# Nanobody design against an ASCH domain-containing protein

The target was an ASCH domain-containing protein from Candidatus Hydrothermota bacterium.

Target sequence: MKFMILNFSPEFLQKILDGSKRITLRKGIRKIKAGPCILKADGVELRALIERADYLRFSELGKEHVKYEGLDSIEELRGLLKRFYPGIEGKSWITAIYFKLEKEVKDGNSETIQRRPR

Starting nanobody, numbered sequentially along the chain: QVQLQESGGGSVQPGGSLTLSCAASGYTFSTNSVGWFRQAPGKENEGVAAIDTGGGSTTYADSVKGRFTISRDNAKDTVYLRMNSLKPEDTAIYYCASFRLRGRIRADDFYWGQGTQVTVSS

Predicted structure:
Amino acid sequence: MKFMILNFSPEFLQKILDGSKRITLRKGIRKIKAGPCILKADGVELRALIERADYLRFSELGKEHVKYEGLDSIEELRGLLKRFYPGIEGKSWITAIYFKLEKEVKDGNSETIQRRPR
Amino acid sequence: QVQLQESGGGSVQPGGSLTLSCAASGYTFSTNSVGWFRQAPGKENEGVAAIDTGGGSTTYADSVKGRFTISRDNAKDTVYLRMNSLKPEDTAIYYCASFRLRGRIRADDFYWGQGTQVTVSS
């Protein structure tokens, strides 16, 4: 079975790992399927679940998206997106992809992340 | 269940024309808006054209205005994209999607076709 792969800048790895970042905001309307996926950041592959995705305008980003990005303000979120997408405008479409890292505890070990061997 | 199948893609020279079809099966076709989207290699998916349920309201990306025409035939459950004056930058996989515009738009409420390739090259 083929999993969807979501690639991230290395800067997001720690926030993904500690759970403060649970959304990725991609410019455009992207074909997204809920279910198992692989998150790739800084050479690390993480098993995750896409819970849902929404389509909205850049101007419609709000407090929910700020919270799920683990940021403190809408200005910070907009600045982040403008850095990755310099030409983005208020009317630009955004795909908001909500995800959750897979957590599996079987033998008293807490293994939130499956890491690739080097 | 809405199922969408695109057809009409192919290769043409710059300045050429193609007409894409999106055939729907399912009860929701006449109650849904339909859009055409495209994704070129290395580029983001973008909306190209959309048509409302009754066919009276159409929208186009600035890059295709005047060259592309979307229309629908609800008796045949089909939406068309007539593409004239094709340019190399129109090269992409073209997808049709059926959706309702009500409040928050969930990606699961978009019904996507599998896509058809359009290639414009000399």

All structures and binding changes described here were computed predictions, not measurements.

## 1. Asp108Tyr

Asp108Tyr, in the binder's CDR3, had a negative predicted effect. The aspartate had made no steady contact with the target, yet with tyrosine the complex could not be modelled reliably. Lost contacts therefore did not explain the result; the aspartate may have helped shape the loop. The starting design remained the incumbent.

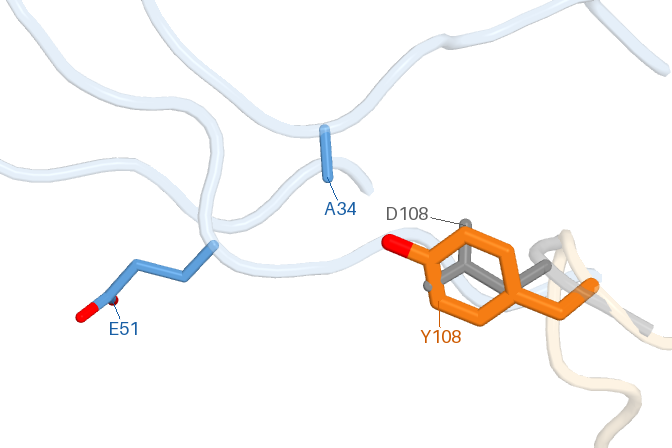
Asp108Tyr near target Ala34 and Glu51, with the old side chain in gray, the new one in orange and target residues in blue. Each close-up shows one of several predicted models, with close polar atoms joined by dashes; the text follows the consensus of the predictions, so the two can differ.

## 2. Ile105Pro and Asp108Ile

Predicted affinity was lower with the CDR3 mutations Ile105Pro and Asp108Ile. Binder Ile105 had formed a backbone hydrogen bond with target Tyr55 and packed against Tyr55 and Trp93. Proline lacks an amide hydrogen and could have disturbed that strand pairing, although Asp108 was also replaced. No dependable pose emerged, and both mutations were dropped.

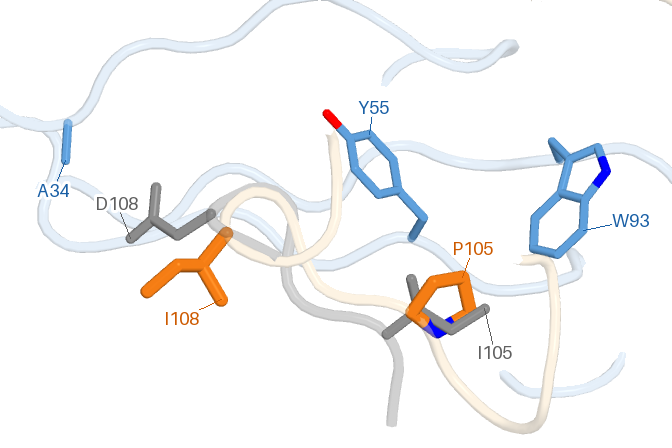
Ile105Pro and Asp108Ile with target Ala34, Tyr55 and Trp93.

## 3. Arg106Lys

Arg106Lys left predicted affinity essentially unchanged. This CDR3 arginine had sat close to target Arg52, a potentially repulsive pairing. Lysine only grazed target Ala53 and Asp54, and it kept the positive charge, so the exchange seemed to offer little. The incumbent stayed.

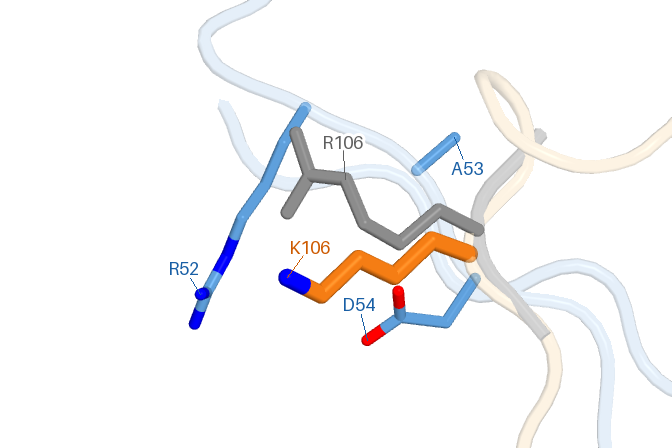
Arg106Lys beside target Arg52, Ala53 and Asp54.

## 4. Arg106Trp and Phe110Ile

Together, Arg106Trp and Phe110Ile were predicted to diminish binding. The first removed the positive charge near target Arg52 but introduced a large indole ring; the second replaced a CDR3 phenylalanine that had rested on target Tyr55. The candidate's placement was uncertain, so neither change could be singled out, and neither was kept.

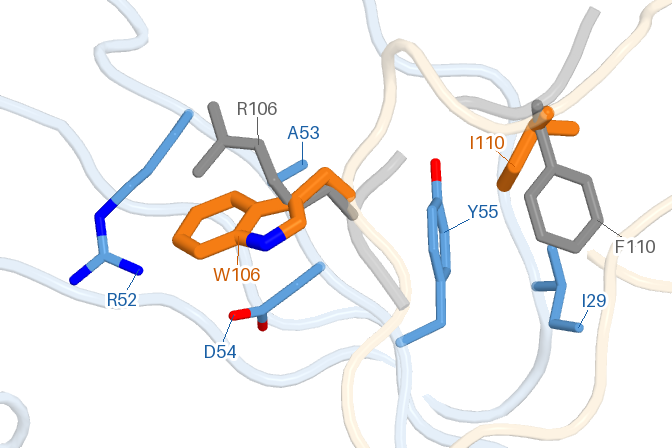
Arg106Trp and Phe110Ile with target Ile29, Arg52, Ala53, Asp54 and Tyr55.

## 5. Asp108Thr and Phe110Asn

Predicted affinity decreased with Asp108Thr and Phe110Asn. Polar asparagine was probably a poor substitute for the binder's phenylalanine against the ring of target Tyr55, though losing Asp108 may also have mattered. The model found no trustworthy arrangement, and the starting design stood.

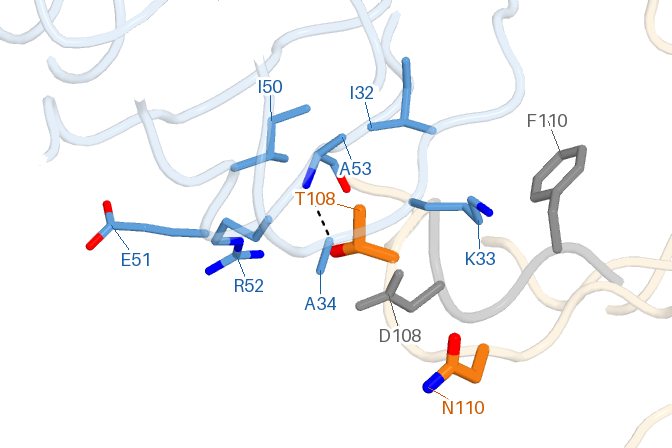
Asp108Thr and Phe110Asn with target Ile32 to Ala34 and Ile50 to Ala53.

## 6. Ile105Pro and Phe110Leu

The combination of Ile105Pro and Phe110Leu was expected to reduce affinity. Both original binder residues had packed on target Tyr55, so this candidate disturbed that tyrosine's contacts in two places. Proline again may have compromised the backbone pairing, but no reliable pose was available to show it. The pair was discarded.

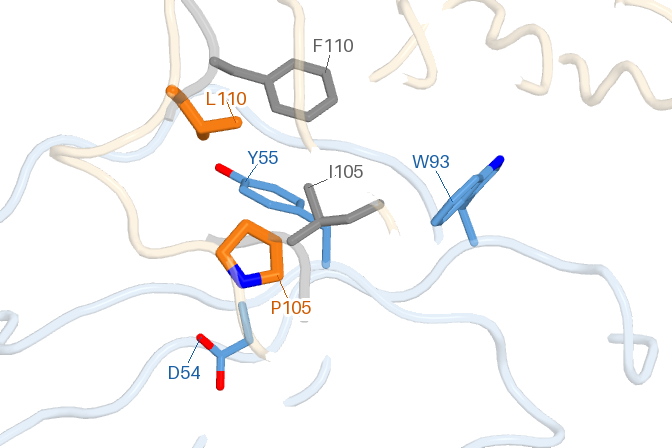
Ile105Pro and Phe110Leu with target Asp54, Tyr55 and Trp93.

## 7. Arg104Tyr and Asp108His

For Arg104Tyr with Asp108His, the predicted effect was negative. Arg104, in CDR3, had lain near the like charge of target Arg52, but it had also packed on target Asp54 and formed a salt bridge with it. Tyrosine could not supply that charge pairing, a plausible cost alongside the loss of Asp108. The binding mode was unresolved, and the incumbent was retained.

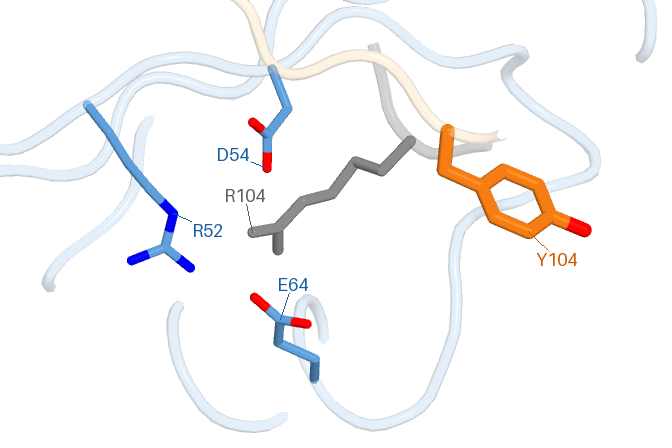
Arg104Tyr, overlaid on the earlier design's pose, with target Arg52, Asp54 and Glu64.

## 8. Ile105Val and Arg106Lys

Ile105Val combined with Arg106Lys lowered predicted affinity. Since Lys106 alone had been about neutral, suspicion fell on the valine. Although the complex could not be placed with confidence, one reading was that a side chain one carbon shorter filled the space against target Tyr55 and Trp93 less well. Neither mutation was adopted.

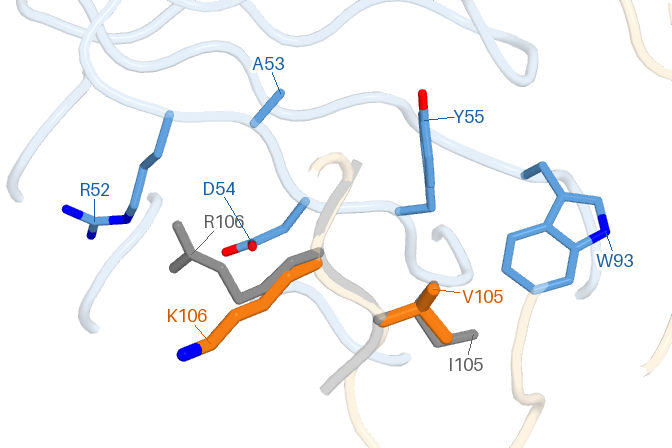
Ile105Val and Arg106Lys with target Arg52 to Tyr55 and Trp93.

## 9. Val34Arg and Ala107Arg

Val34Arg in CDR1 and Ala107Arg in CDR3 were together predicted to diminish binding. Binder Val34 had no regular target contact, while Ala107 had made a backbone hydrogen bond with target Ala53 and packed on Ala53 and Tyr55. Arginine at 107 may have brought unwelcome charge near target Arg52, or arginine at 34 may have unsettled the nanobody's own packing. With no credible pose, the cause stayed open, and the incumbent held.

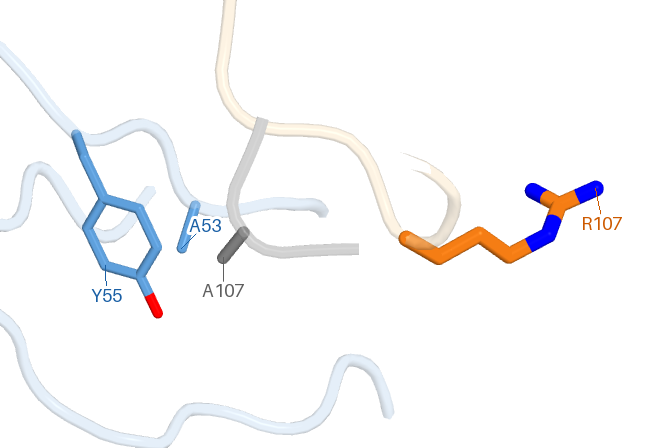
Ala107Arg, overlaid on the earlier design's pose, with target Ala53 and Tyr55.

## 10. Arg106His and Ala107Met

Predicted affinity increased with Arg106His and Ala107Met. Histidine only brushed target Ala53 and Asp54, but being mostly neutral it probably eased repulsion from Arg52. Methionine kept the backbone hydrogen bond to target Ala53 and packed on Ile32, Ala34, Arg52 and Ala53, giving up alanine's contact with Tyr55. Its flexible, nonpolar side chain appeared to suit this patch between loop and strand.

Binder Leu101 also gained packing on target Trp93. The credit could not be divided between the two mutations, and both were carried into the new incumbent.

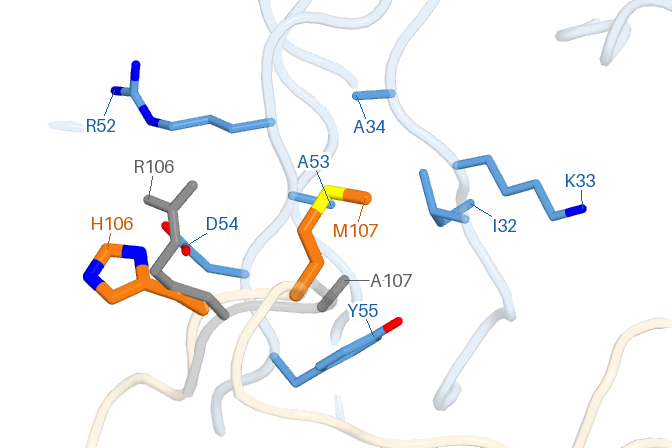
Ala107Met and Arg106His with target Ile32 to Ala34 and Arg52 to Tyr55.

## 11. Ile105Leu and Phe110Met

Ile105Leu with Phe110Met gave lower predicted affinity than the new incumbent. There, binder Ile105 packed on target Tyr55 and Trp93, and Phe110 on target Ile29 and Tyr55. Both replacements were hydrophobic, suggesting that shape mattered as well as nonpolar character at one or both sites. The candidate yielded no convincing pose and was set aside.

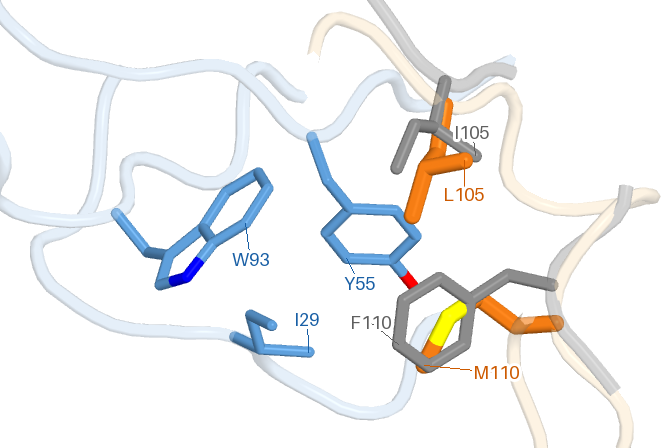
Ile105Leu and Phe110Met with target Ile29, Tyr55 and Trp93.

## 12. Leu101Phe and Arg104Pro

Predicted affinity fell sharply with Leu101Phe and Arg104Pro. In the incumbent, binder Leu101 lay against target Trp93, and Arg104 formed salt bridges with both Asp54 and Glu64 of the target. Proline removed that charge and would have constrained the CDR3 backbone, while phenylalanine may have crowded the tryptophan. The geometry of the complex was uncertain, and neither change went forward.

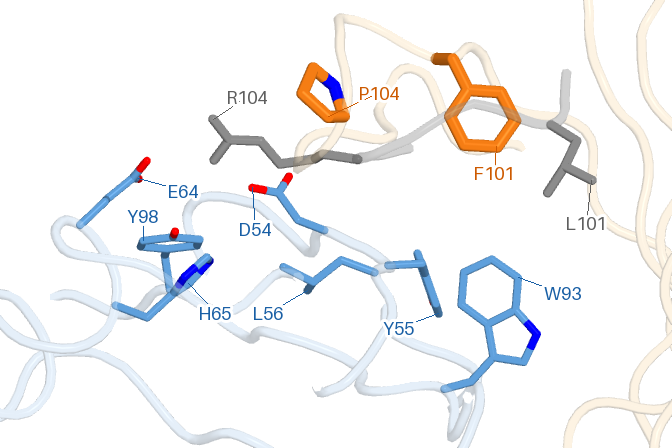
Arg104Pro and Leu101Phe with target Asp54, Tyr55, Leu56, Glu64, His65, Trp93 and Tyr98.

## 13. Arg104Asn and Phe110Lys

Arg104Asn and Phe110Lys had a strongly negative predicted effect. Short, neutral asparagine could not reproduce the salt bridges to target Asp54 and Glu64, and lysine put a charge where the binder had met the hydrophobic surfaces of target Ile29 and Tyr55. Either could have accounted for the loss. No reliable complex was obtained, and the incumbent remained.

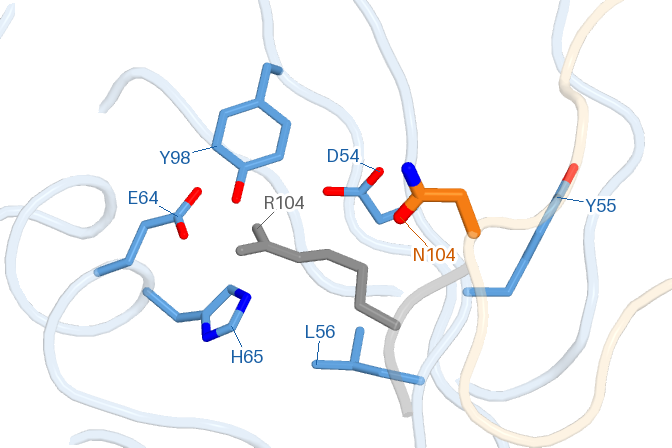
Arg104Asn, overlaid on the earlier design's pose, with target Asp54, Tyr55, Leu56, Glu64, His65 and Tyr98.

## 14. Asn32Tyr and Phe110Val

Asn32Tyr in CDR1, paired with Phe110Val, was predicted to boost binding. Binder position 32 had no persistent target contact before or after. Valine at 110 kept the packing on target Tyr55 but lost phenylalanine's contact with Ile29, so the contacts did not explain the gain.

An aromatic ring at 110 was evidently dispensable in this setting. Isoleucine, leucine and methionine had each been tried there with a different partner mutation, so valine could not be declared superior to them. Both mutations entered the incumbent.

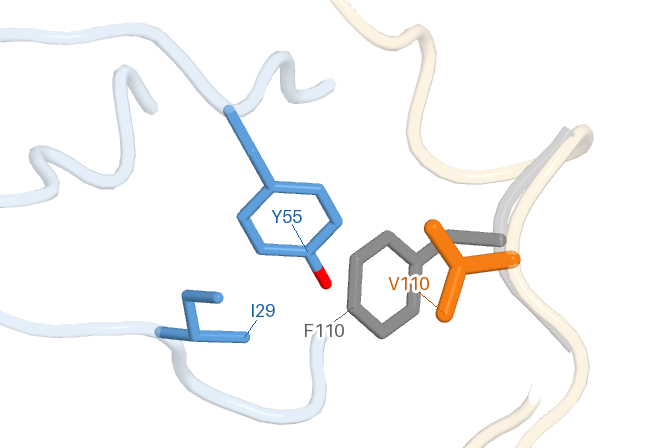
Phe110Val with target Ile29 and Tyr55.

## 15. His106Asn and Met107Tyr

His106Asn with Met107Tyr was expected to reduce affinity substantially. Binder His106 had only skimmed target Arg52, Ala53 and Asp54, whereas Met107 had packed on Ile32, Ala34, Arg52 and Ala53 and hydrogen-bonded to the Ala53 backbone. A rigid tyrosine ring may not have fitted where methionine could bend, but this was not tested alone and the pose was indeterminate. The incumbent was kept.

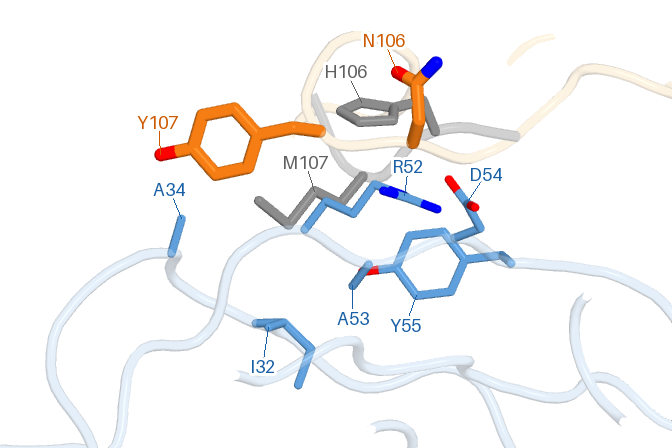
Met107Tyr and His106Asn, overlaid on the earlier design's pose, with target Ile32, Ala34 and Arg52 to Tyr55.

## 16. Gly103Arg

The predicted effect of Gly103Arg was positive. This CDR3 glycine had made only glancing contact with target Tyr55 and Glu60. Arginine packed against Glu60, on a target helix, and formed a salt bridge with it. As the sole mutation it could be credited with the gain, most likely through that new charge pair, and the candidate became the incumbent.

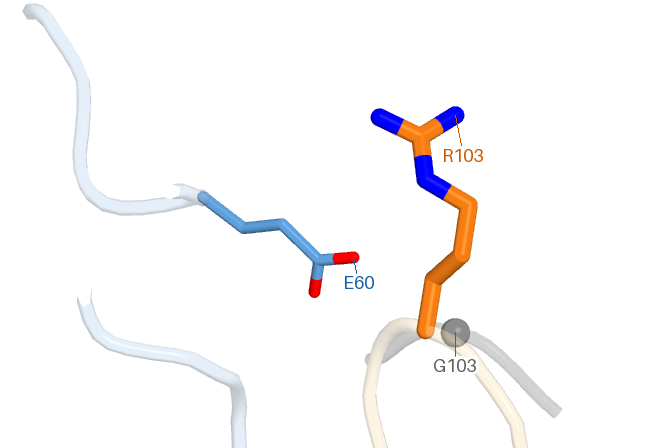
Gly103Arg with target Glu60.

## 17. Arg102Lys and Arg103Phe

Predicted affinity decreased with Arg102Lys and Arg103Phe. At binder position 102, lysine was as marginal against target Trp93 as arginine had been. Phenylalanine at 103 still packed on target Glu60 but could not form the salt bridge, and binder Met107 lost a contact it had been making with target Lys33. The result suggested that charge at 103 mattered more than bulk, although Lys102 may have contributed. Both arginines were retained.

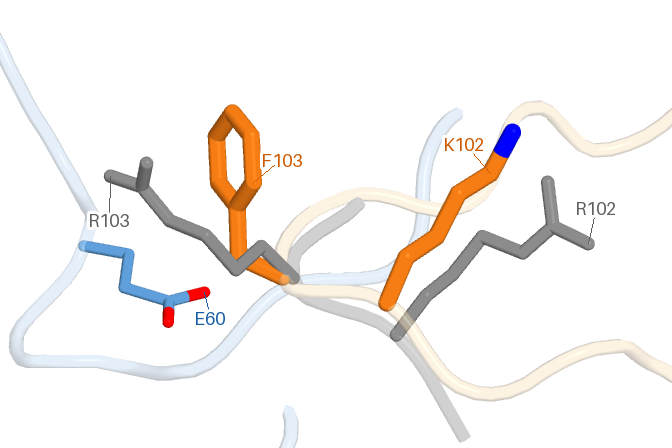
Arg103Phe and Arg102Lys with target Glu60.

## 18. Asp52Ser

Asp52Ser, in the binder's CDR2, made no appreciable difference to predicted affinity. Neither side chain engaged the target consistently, which fitted a position outside the interface. The incumbent kept its aspartate.

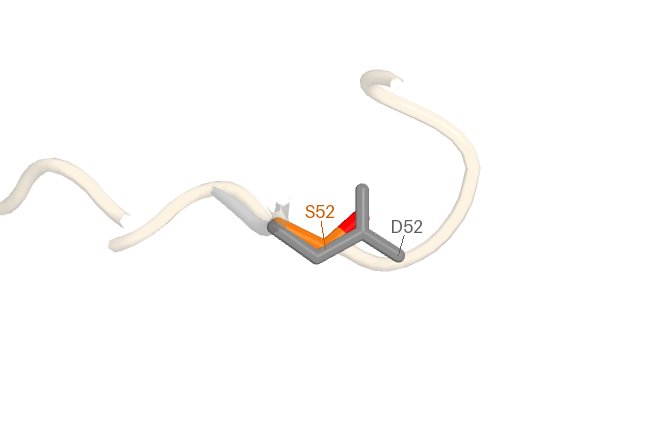
Asp52Ser, with the old binder overlaid on the new pose and no target residue close enough to be drawn.

## 19. Ile105Asn

Ile105Asn made predicted affinity much lower. Asparagine preserved the backbone hydrogen bond and packing with target Tyr55 but no longer packed on Trp93. Elsewhere, binder Arg103 lost its salt bridge with target Glu60, and Met107 its contact with target Lys33. The backbone bond alone thus seemed insufficient: isoleucine's nonpolar side chain probably helped seat the surrounding loop. The incumbent was unchanged.

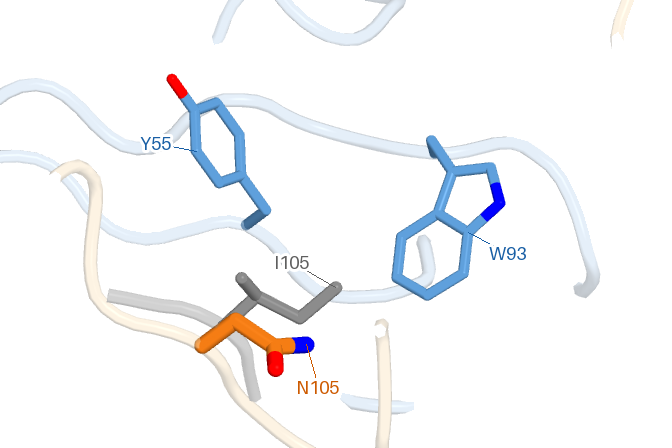
Ile105Asn with target Tyr55 and Trp93.

## The final design

The best design was candidate 16, carrying Asn32Tyr, Gly103Arg, Arg106His, Ala107Met and Phe110Val. Its predicted affinity was far higher than that of the starting nanobody, though confidence in the modelled interface was only moderate.

Final sequence: QVQLQESGGGSVQPGGSLTLSCAASGYTFSTYSVGWFRQAPGKENEGVAAIDTGGGSTTYADSVKGRFTISRDNAKDTVYLRMNSLKPEDTAIYYCASFRLRRRIHMDDVYWGQGTQVTVSS

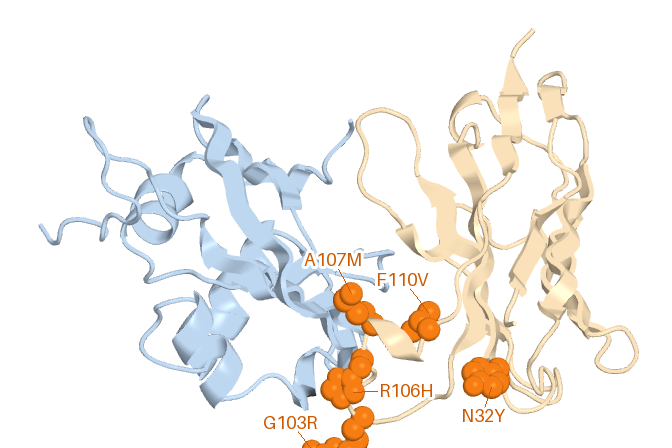
The whole final complex, with the target in pale blue, the binder in pale orange and side chains that differ from the start as orange spheres.

## What this target wants from a binder

The predictions favored a CDR3 that paired with the target's strand through backbone hydrogen bonds, from binder 105 to Tyr55 and from binder 107 to Ala53. Nonpolar packing surrounded those bonds: Ile105 against target Tyr55 and Trp93, Leu101 against Trp93, Val110 against Tyr55, and flexible Met107 against Lys33, Ala34, Arg52 and Ala53.

Charge was favored where it met target acids, with binder Arg103 opposite Glu60 and Arg104 opposite Asp54 and Glu64. At 106, near target Arg52, the preferred design had histidine, which hydrogen-bonded to target Asp54 in the final model.

The unmutated framework held the target's loop. Binder Phe37 packed on target Ile29, Glu44 formed a salt bridge with Arg30, Asn45 packed on Arg30, Trp112 lay across Ile29 to Lys31, and the Gly113 backbone hydrogen-bonded to Lys31.

The predictions argued most directly against a polar side chain at binder 105, and every candidate that replaced Ile105, even conservatively, fared worse. Paired mutations also cautioned against removing the charge at 103 or 104, placing polar or charged residues at 110, or putting arginine or tyrosine at 107. Asp108 appeared worth keeping despite its lack of steady contacts, since every candidate that replaced it had lower predicted affinity.